Engineer: The target is a response regulator from a Nitrososphaerota archaeon, possibly just one domain: MEENGSLKTMIVDDEEDNLSLYKDYLSSKGHQVTSSLTANNIMDEYENTHPDITIIDYKLPGKDGIDAAIELLTKYPSAPILFVTAYDNLNKEILRNHIFENKHIDILLKPVKLIKIETCMFNLVYKDKDSIIPHLRN

The starting antibody Fv is: VH: QVQLVESGGGLIQPGGSLRLSCAVSGFTLSRYLMTWVRQAPGKGLEWVSVIPPGVDPSYADSVVGRFTISRDNSKNTLYLQMNSLRAEDTAVYYCASPDFLSSTRFVLDYWGQGTLVTVSS VL: DIQMTQSPSTLSASVGDRVTITCRASQSIDNDLAWYQQKPGKAPKLLIYDASTLQSGVPSRFSGSGSGTEFTLTISSLQPDDFATYYCQQYYRRERTTFGQGTKVDIK

Computed backbone of the complex, before any changes:
Amino acid sequence: MEENGSLKTMIVDDEEDNLSLYKDYLSSKGHQVTSSLTANNIMDEYENTHPDITIIDYKLPGKDGIDAAIELLTKYPSAPILFVTAYDNLNKEILRNHIFENKHIDILLKPVKLIKIETCMFNLVYKDKDSIIPHLRN
Amino acid sequence: QVQLVESGGGLIQPGGSLRLSCAVSGFTLSRYLMTWVRQAPGKGLEWVSVIPPGVDPSYADSVVGRFTISRDNSKNTLYLQMNSLRAEDTAVYYCASPDFLSSTRFVLDYWGQGTLVTVSS
Amino acid sequence: DIQMTQSPSTLSASVGDRVTITCRASQSIDNDLAWYQQKPGKAPKLLIYDASTLQSGVPSRFSGSGSGTEFTLTISSLQPDDFATYYCQQYYRRERTTFGQGTKVDIK
Repeated sequence: MEENGSLKTMIVDDEEDNLSLYKDYLSSKGHQVTSSLTANNIMDEYENTHPDITIIDYKLPGKDGIDAAIELLTKYPSAPILFVTAYDNLNKEILRNHIFENKHIDILLKPVKLIKIETCMFNLVYKDKDSIIPHLRN
Repeated sequence: QVQLVESGGGLIQPGGSLRLSCAVSGFTLSRYLMTWVRQAPGKGLEWVSVIPPGVDPSYADSVVGRFTISRDNSKNTLYLQMNSLRAEDTAVYYCASPDFLSSTRFVLDYWGQGTLVTVSS
Repeated sequence: DIQMTQSPSTLSASVGDRVTITCRASQSIDNDLAWYQQKPGKAPKLLIYDASTLQSGVPSRFSGSGSGTEFTLTISSLQPDDFATYYCQQYYRRERTTFGQGTKVDIK
């Protein structure tokens, strides 16, 4: 098994069981993980921790995942963002909003294999959007 | 104390092959993006190739199909295999990397001293 | 690829002069730009990243500005150690970075 890199990872999901699962797996792979149950302070948390990638659920109490991503991308257009969500129409909402054009964004629909999450993290951080294989966006 | 040391340069005829090595100390090279940059005599810097963690490497159009970047994690060493060499490949070749403690994963903080490759006909 | 064009190609200046070097990108690169200094026979040294952030250990007389397609490196009061060649680099294309052709700063 080839050794992979280490990423500073911020995870936002309102279900504590999901956070624990993602954090345990990604930490076991050598990633530095911070987590939050809400996106309400997303910009402050982003600026304090400087993550390489943000993993976020769409359906959150208070500020939802799309509003959080828009806030981040408005100030940090190159920020990698991975949506991991049960909401199966999120791709249509993202495609309608011009702020997401030419950005390092991908969507994974729950339930998702943990190895798939890590593969998408590396692609979003290190590949140009043009180089991302289309099936990884689905 | 990060150190990058290139070796393997030399004089070669057109069409020949060379393998450059970059010995890395002070960090684990497999965890970070590694880059080859070259500089022809009296000319500017030209990116050659990059190998990021967890994704396939990329190459400049001028070298794609002829050069292969790779690494040996057990030796903490980066390689550039150069085949079908041409006169325009004559340059000093540098390996370079970002600072492994920085959030700037794409700028090149650490550079080796360079190794000269001369392709003469 | 994103073409990076520096101006001027060479300039002559005296110690104490204010020096400005320009780098233009063929398309918007947001602020994904770095500046490097290179002296003869040496590897490049990082000065500025993210267009305007000074690398640790770099003197405050160096500053960078700009976003989108036009960027400047300024040396507020040129010192003897600053005679060198300067390069900009875009990393907006993470897999296909490119450098400007360089600007040589010579002693007048």

Where does it sit?

Analyst: Across the target's N-terminal loop, D52, S78 and the stretch from F122 to K129, where a helix runs into a loop. Heavy L33, P52, V55 and F106 gather around target Y126, while light CDR3 lies along target D128. Numbering is sequential within each chain. All structures and binding verdicts here come from computation, not measurement.

Engineer: What does light Y to F at position 92 do?

Analyst: It is predicted to be harmless, and the template, our best design so far, stays. This CDR3 tyrosine only grazes target N102 and D128, and phenylalanine similarly grazes S78 and K129. The hydroxyl seems dispensable in this setting.

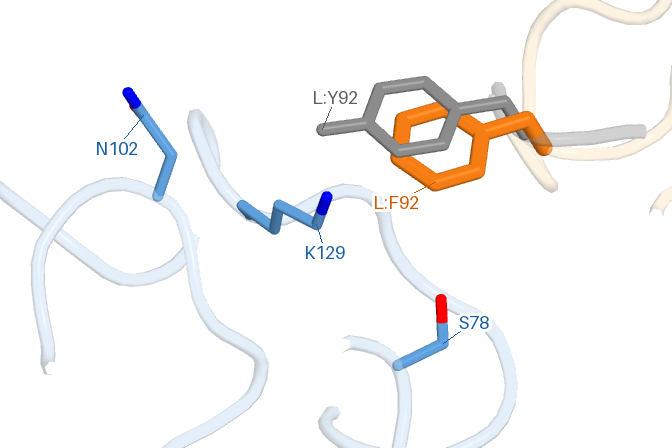
Light Y to F at position 92 near target S78, N102 and K129, with the old side chain gray, the new orange and target residues blue. Each close-up shows one of several predicted models, with close polar atoms joined by dashes; the discussion ignores those that don't recur across predictions.

Engineer: And heavy S to I at position 103, with light D to E at position 30?

Analyst: The mutant ranks about level, so neither is kept. In heavy CDR3, serine brushes target K8, H50 and D52, whereas isoleucine finds no lasting partner. In light CDR1, the longer glutamate turns glancing contacts into packing against target P77 and a hydrogen bond to S78. Those additions bring the pair no net gain.

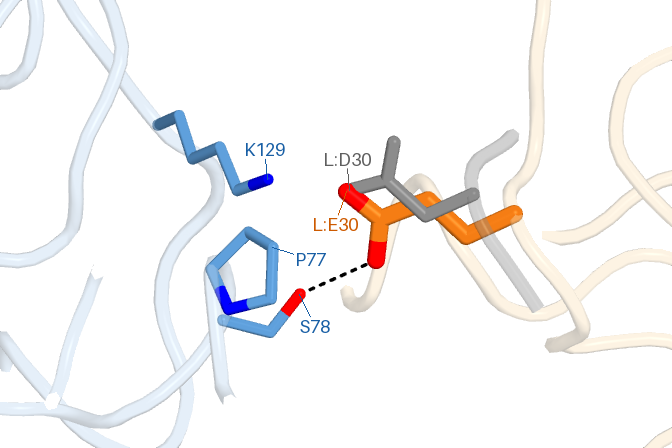
Light D to E at position 30, with target P77, S78 and K129.

Engineer: What about heavy L to A at position 33, plus light R to D at position 94?

Analyst: That ranks far lower, with no reliable placement on the target, and is dropped. In the template, heavy L33 in CDR1 rests against target Y126. Light R94 in CDR3 hydrogen-bonds to the backbone of target S78, L124 and V125, leans on H104, and bonds to D128 through its own backbone. A short acid probably cannot replace arginine's reach and donors, though this pair cannot apportion blame.

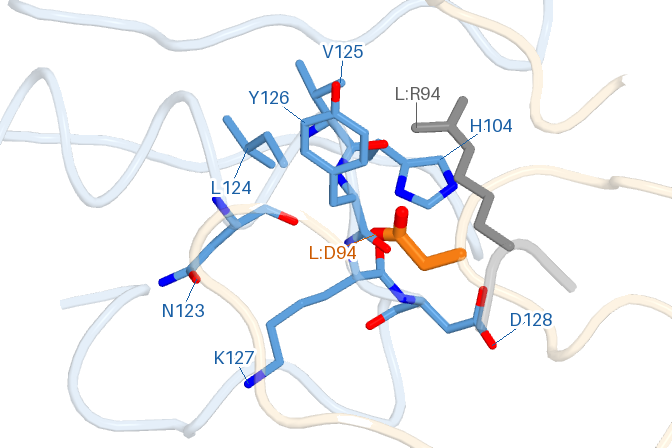
Light R to D at position 94, overlaid on the template's pose, with target H104 and N123 through D128.

Engineer: Suppose heavy L goes to G at position 33, alone.

Analyst: No real change in binding is predicted, and the template stands. Glycine gives up nearly all of leucine's contact with target Y126. Since losing the whole side chain is tolerated, light position 94 is the likelier cause of the previous result.

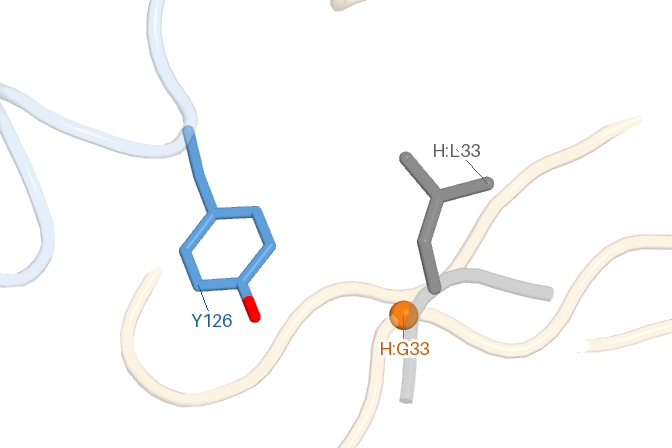
Heavy L to G at position 33, beside target Y126.

Engineer: How does heavy P to T at position 57 fare?

Analyst: It is expected neither to help nor to hurt, and is not kept. Neither residue at this CDR2 position engages the target consistently. Elsewhere, heavy R31 gains packing with target S6 and light D30 a salt bridge with K129, without moving the ranking.

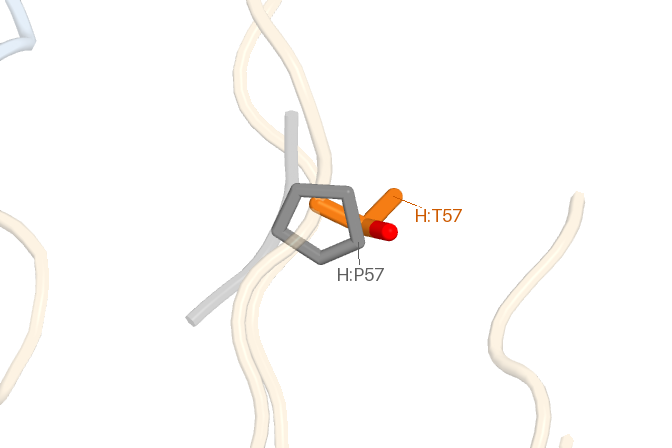
Heavy P to T at position 57, with no target residue close enough to draw.

Engineer: Take heavy G to T at position 54 with heavy R to W at position 105.

Analyst: Together they are predicted to impair binding, so we keep the template. The mutant has no trustworthy docked position. Heavy G54 in CDR2 only skims target N4 and F122, but heavy R105 in CDR3 forms a salt bridge with D52 and a hydrogen bond to the S6 backbone. Tryptophan cannot supply that charge, a plausible cause, although threonine might also strain the glycine's loop.

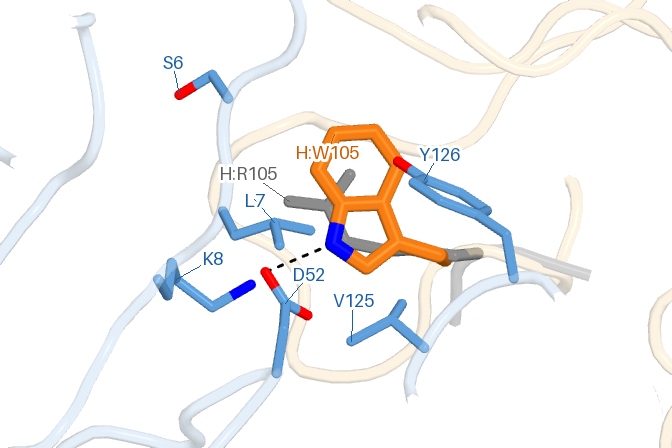
Heavy R to W at position 105, with target S6, L7, K8, D52, V125 and Y126.

Engineer: What comes of heavy S to P at position 103 and light D to E at position 32?

Analyst: This mutant ranks higher and becomes the template, carrying both substitutions. The contacts do not explain why. Proline loses serine's faint contacts, and glutamate in light CDR1 keeps aspartate's hydrogen bond to target S78. Proline may stiffen heavy CDR3, or the longer acid may reach more comfortably, but neither can be credited separately.

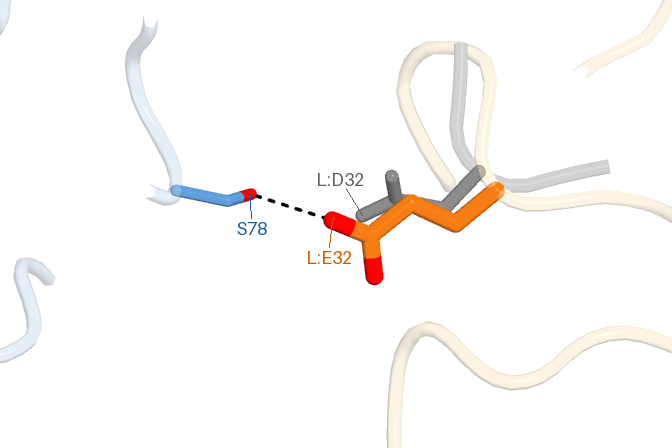
Light D to E at position 32, beside target S78.

Engineer: Now consider heavy R to Y at position 105, with light R to K at position 94.

Analyst: They are expected to hurt badly, and both are discarded. No dependable complex emerges. Tyrosine removes the charge paired with target D52, from a residue that also nestles against L7 and Y126. Lysine preserves the charge at light 94 but lacks the broad guanidinium group suited to bridging backbone carbonyls. Either loss could be responsible.

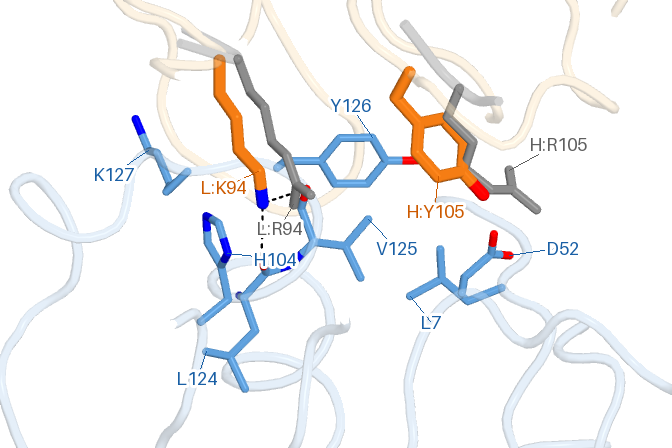
Light R to K at position 94 and heavy R to Y at position 105, with target L7, D52, H104 and L124 through K127.

Engineer: And heavy P to E at position 53?

Analyst: It is predicted to improve binding and joins the template. This CDR2 proline lies against target G5, F122 and Y126. Glutamate retains the F122 contact and adds a hydrogen bond to S6, despite approaching the like-charged E118. In heavy CDR3, F100 and S102 gain backbone hydrogen bonds to target K8, and P103 settles against H50. A polar partner for the N-terminal loop may help seat the whole heavy chain.

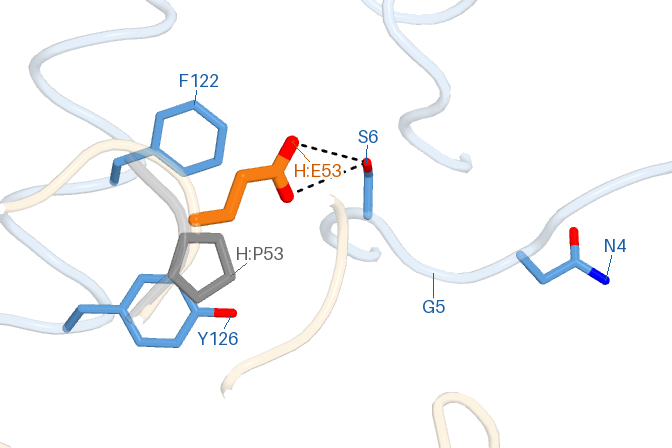
Heavy P to E at position 53, with target N4, G5, S6, F122 and Y126.

Engineer: What happens with light E to D at position 95?

Analyst: The mutant ranks much lower, so glutamate stays. That CDR3 residue fits against target K127 and D128 despite sharing D128's charge. Aspartate, a methylene shorter, seems to keep the repulsion while losing the packing. Light R94 also loses its bond to the target L124 backbone, and heavy R31 and V55 lose contact with S6 and Y126, respectively. New packing by heavy R105 against Y126 and light Y92 against K129 does not compensate.

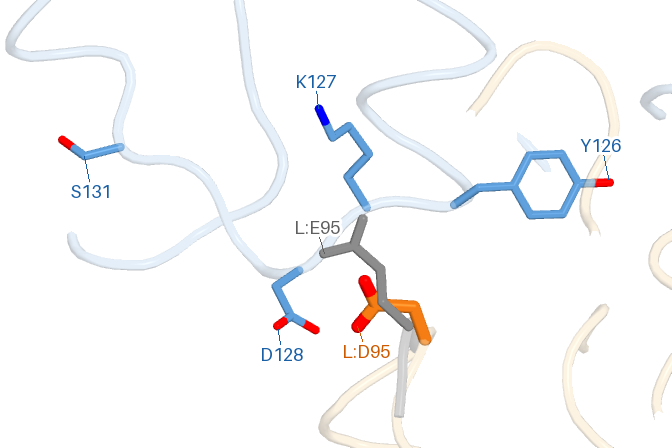
Light E to D at position 95, with target Y126, K127, D128 and S131.

Engineer: How about heavy V to W at position 55, alongside light R to D at position 94?

Analyst: The pair is predicted to be very harmful and is rejected, with no convincing arrangement of the complex. Heavy V55 in CDR2 tucks against target F122, Y126 and K127, where tryptophan may be too bulky. But aspartate again removes light R94's side-chain hydrogen bonds, so tryptophan's own effect is unknown.

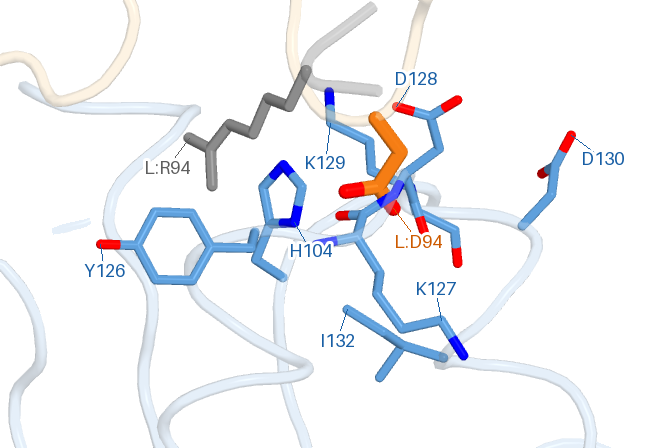
Light R to D at position 94, overlaid on the template's pose, with target H104, Y126 through D130 and I132.

Engineer: What does heavy Y to N at position 32 give?

Analyst: A higher rank, and a new template. The CDR1 tyrosine hardly reaches target N4 and G5, and asparagine makes no persistent contact, so the benefit looks indirect. Heavy T28 gains a backbone hydrogen bond to target N4, light Y92 bonds to K129, and heavy E53 no longer sits near E118. Heavy R105, however, leaves target L7 and nears the positive K8. Removing the ring may let CDR1 settle closer.

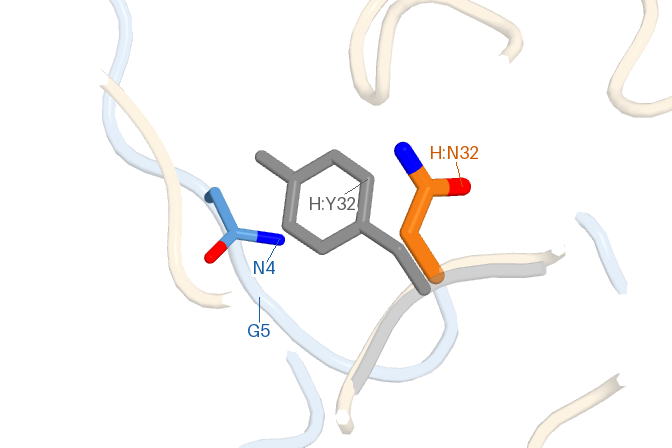
Heavy Y to N at position 32, with target N4 and G5.

Engineer: And light Y to K at position 92, with light R to M at position 94?

Analyst: Predicted binding is severely impaired, with no credible docking, and the template is unchanged. Lysine puts a positive charge where tyrosine hydrogen-bonds to target K129. Methionine is long, but cannot donate arginine's hydrogen bonds to the target S78 and V125 backbone. Both could contribute.

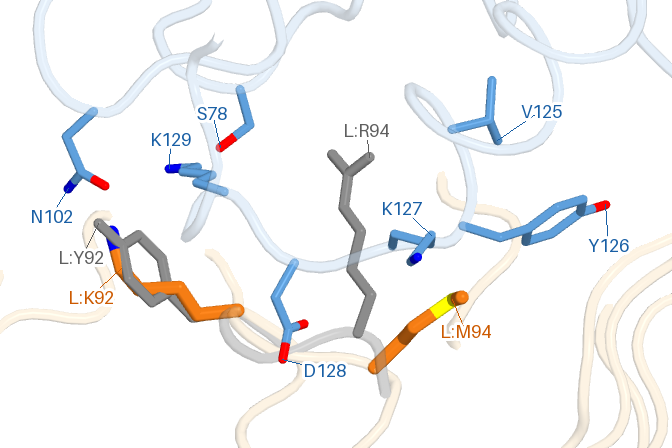
Light R to M at position 94 and Y to K at position 92, overlaid on the template's pose, with target S78, N102 and V125 through K129.

Engineer: What about heavy P to K at both position 52 and position 103?

Analyst: It ranks far lower and is set aside. The prolines sit against target Y126 and H50, respectively, but the mutant docks differently. Heavy K52 forms salt bridges with target D64 and D67, while heavy K103 just brushes K59 and Y87. Long, charged side chains may fit the original site poorly, and salt bridges elsewhere do not make up the loss.

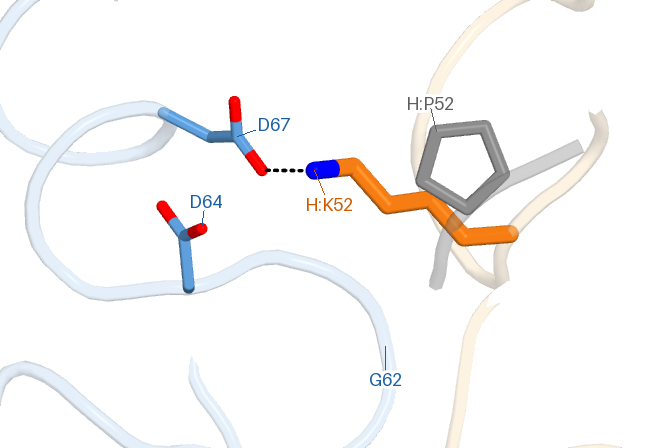
Heavy P to K at position 52, with the template laid onto the mutant's pose and target G62, D64 and D67 drawn.

Engineer: Which design is best overall?

Analyst: The one combining heavy Y to N at 32, P to E at 53 and S to P at 103 with light D to E at 32. It ranks far above the start, with a confidently predicted interface: VH: QVQLVESGGGLIQPGGSLRLSCAVSGFTLSRNLMTWVRQAPGKGLEWVSVIPEGVDPSYADSVVGRFTISRDNSKNTLYLQMNSLRAEDTAVYYCASPDFLSPTRFVLDYWGQGTLVTVSS VL: DIQMTQSPSTLSASVGDRVTITCRASQSIDNELAWYQQKPGKAPKLLIYDASTLQSGVPSRFSGSGSGTEFTLTISSLQPDDFATYYCQQYYRRERTTFGQGTKVDIK

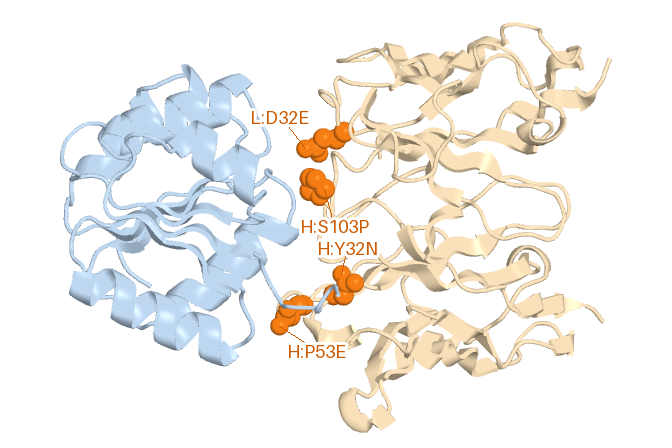
The final complex, target pale blue and binder pale orange, with side chains that differ from the start as orange spheres.

Engineer: So what does this target want from a binder?

Analyst: The predictions favor nonpolar side chains around target Y126, from heavy P52, V55 and F106, although heavy 33 can shed its side chain. They favor arginine at light 94 for the backbone near target V125, and at heavy 105 for D52, with the caveat that neither is ever replaced alone. Near target D128, light R93 supplies a salt bridge, and light 95 needs glutamate's length over aspartate's. Along the target's N-terminal segment, they prefer glutamate at heavy 53 and the smaller asparagine at heavy 32, with heavy F100 lying across it. Light E32 and heavy P103 are favored as a pair. Avoid shortening light 95, replacing the arginines at light 94 or heavy 105, or putting lysines at heavy 52 and 103 together.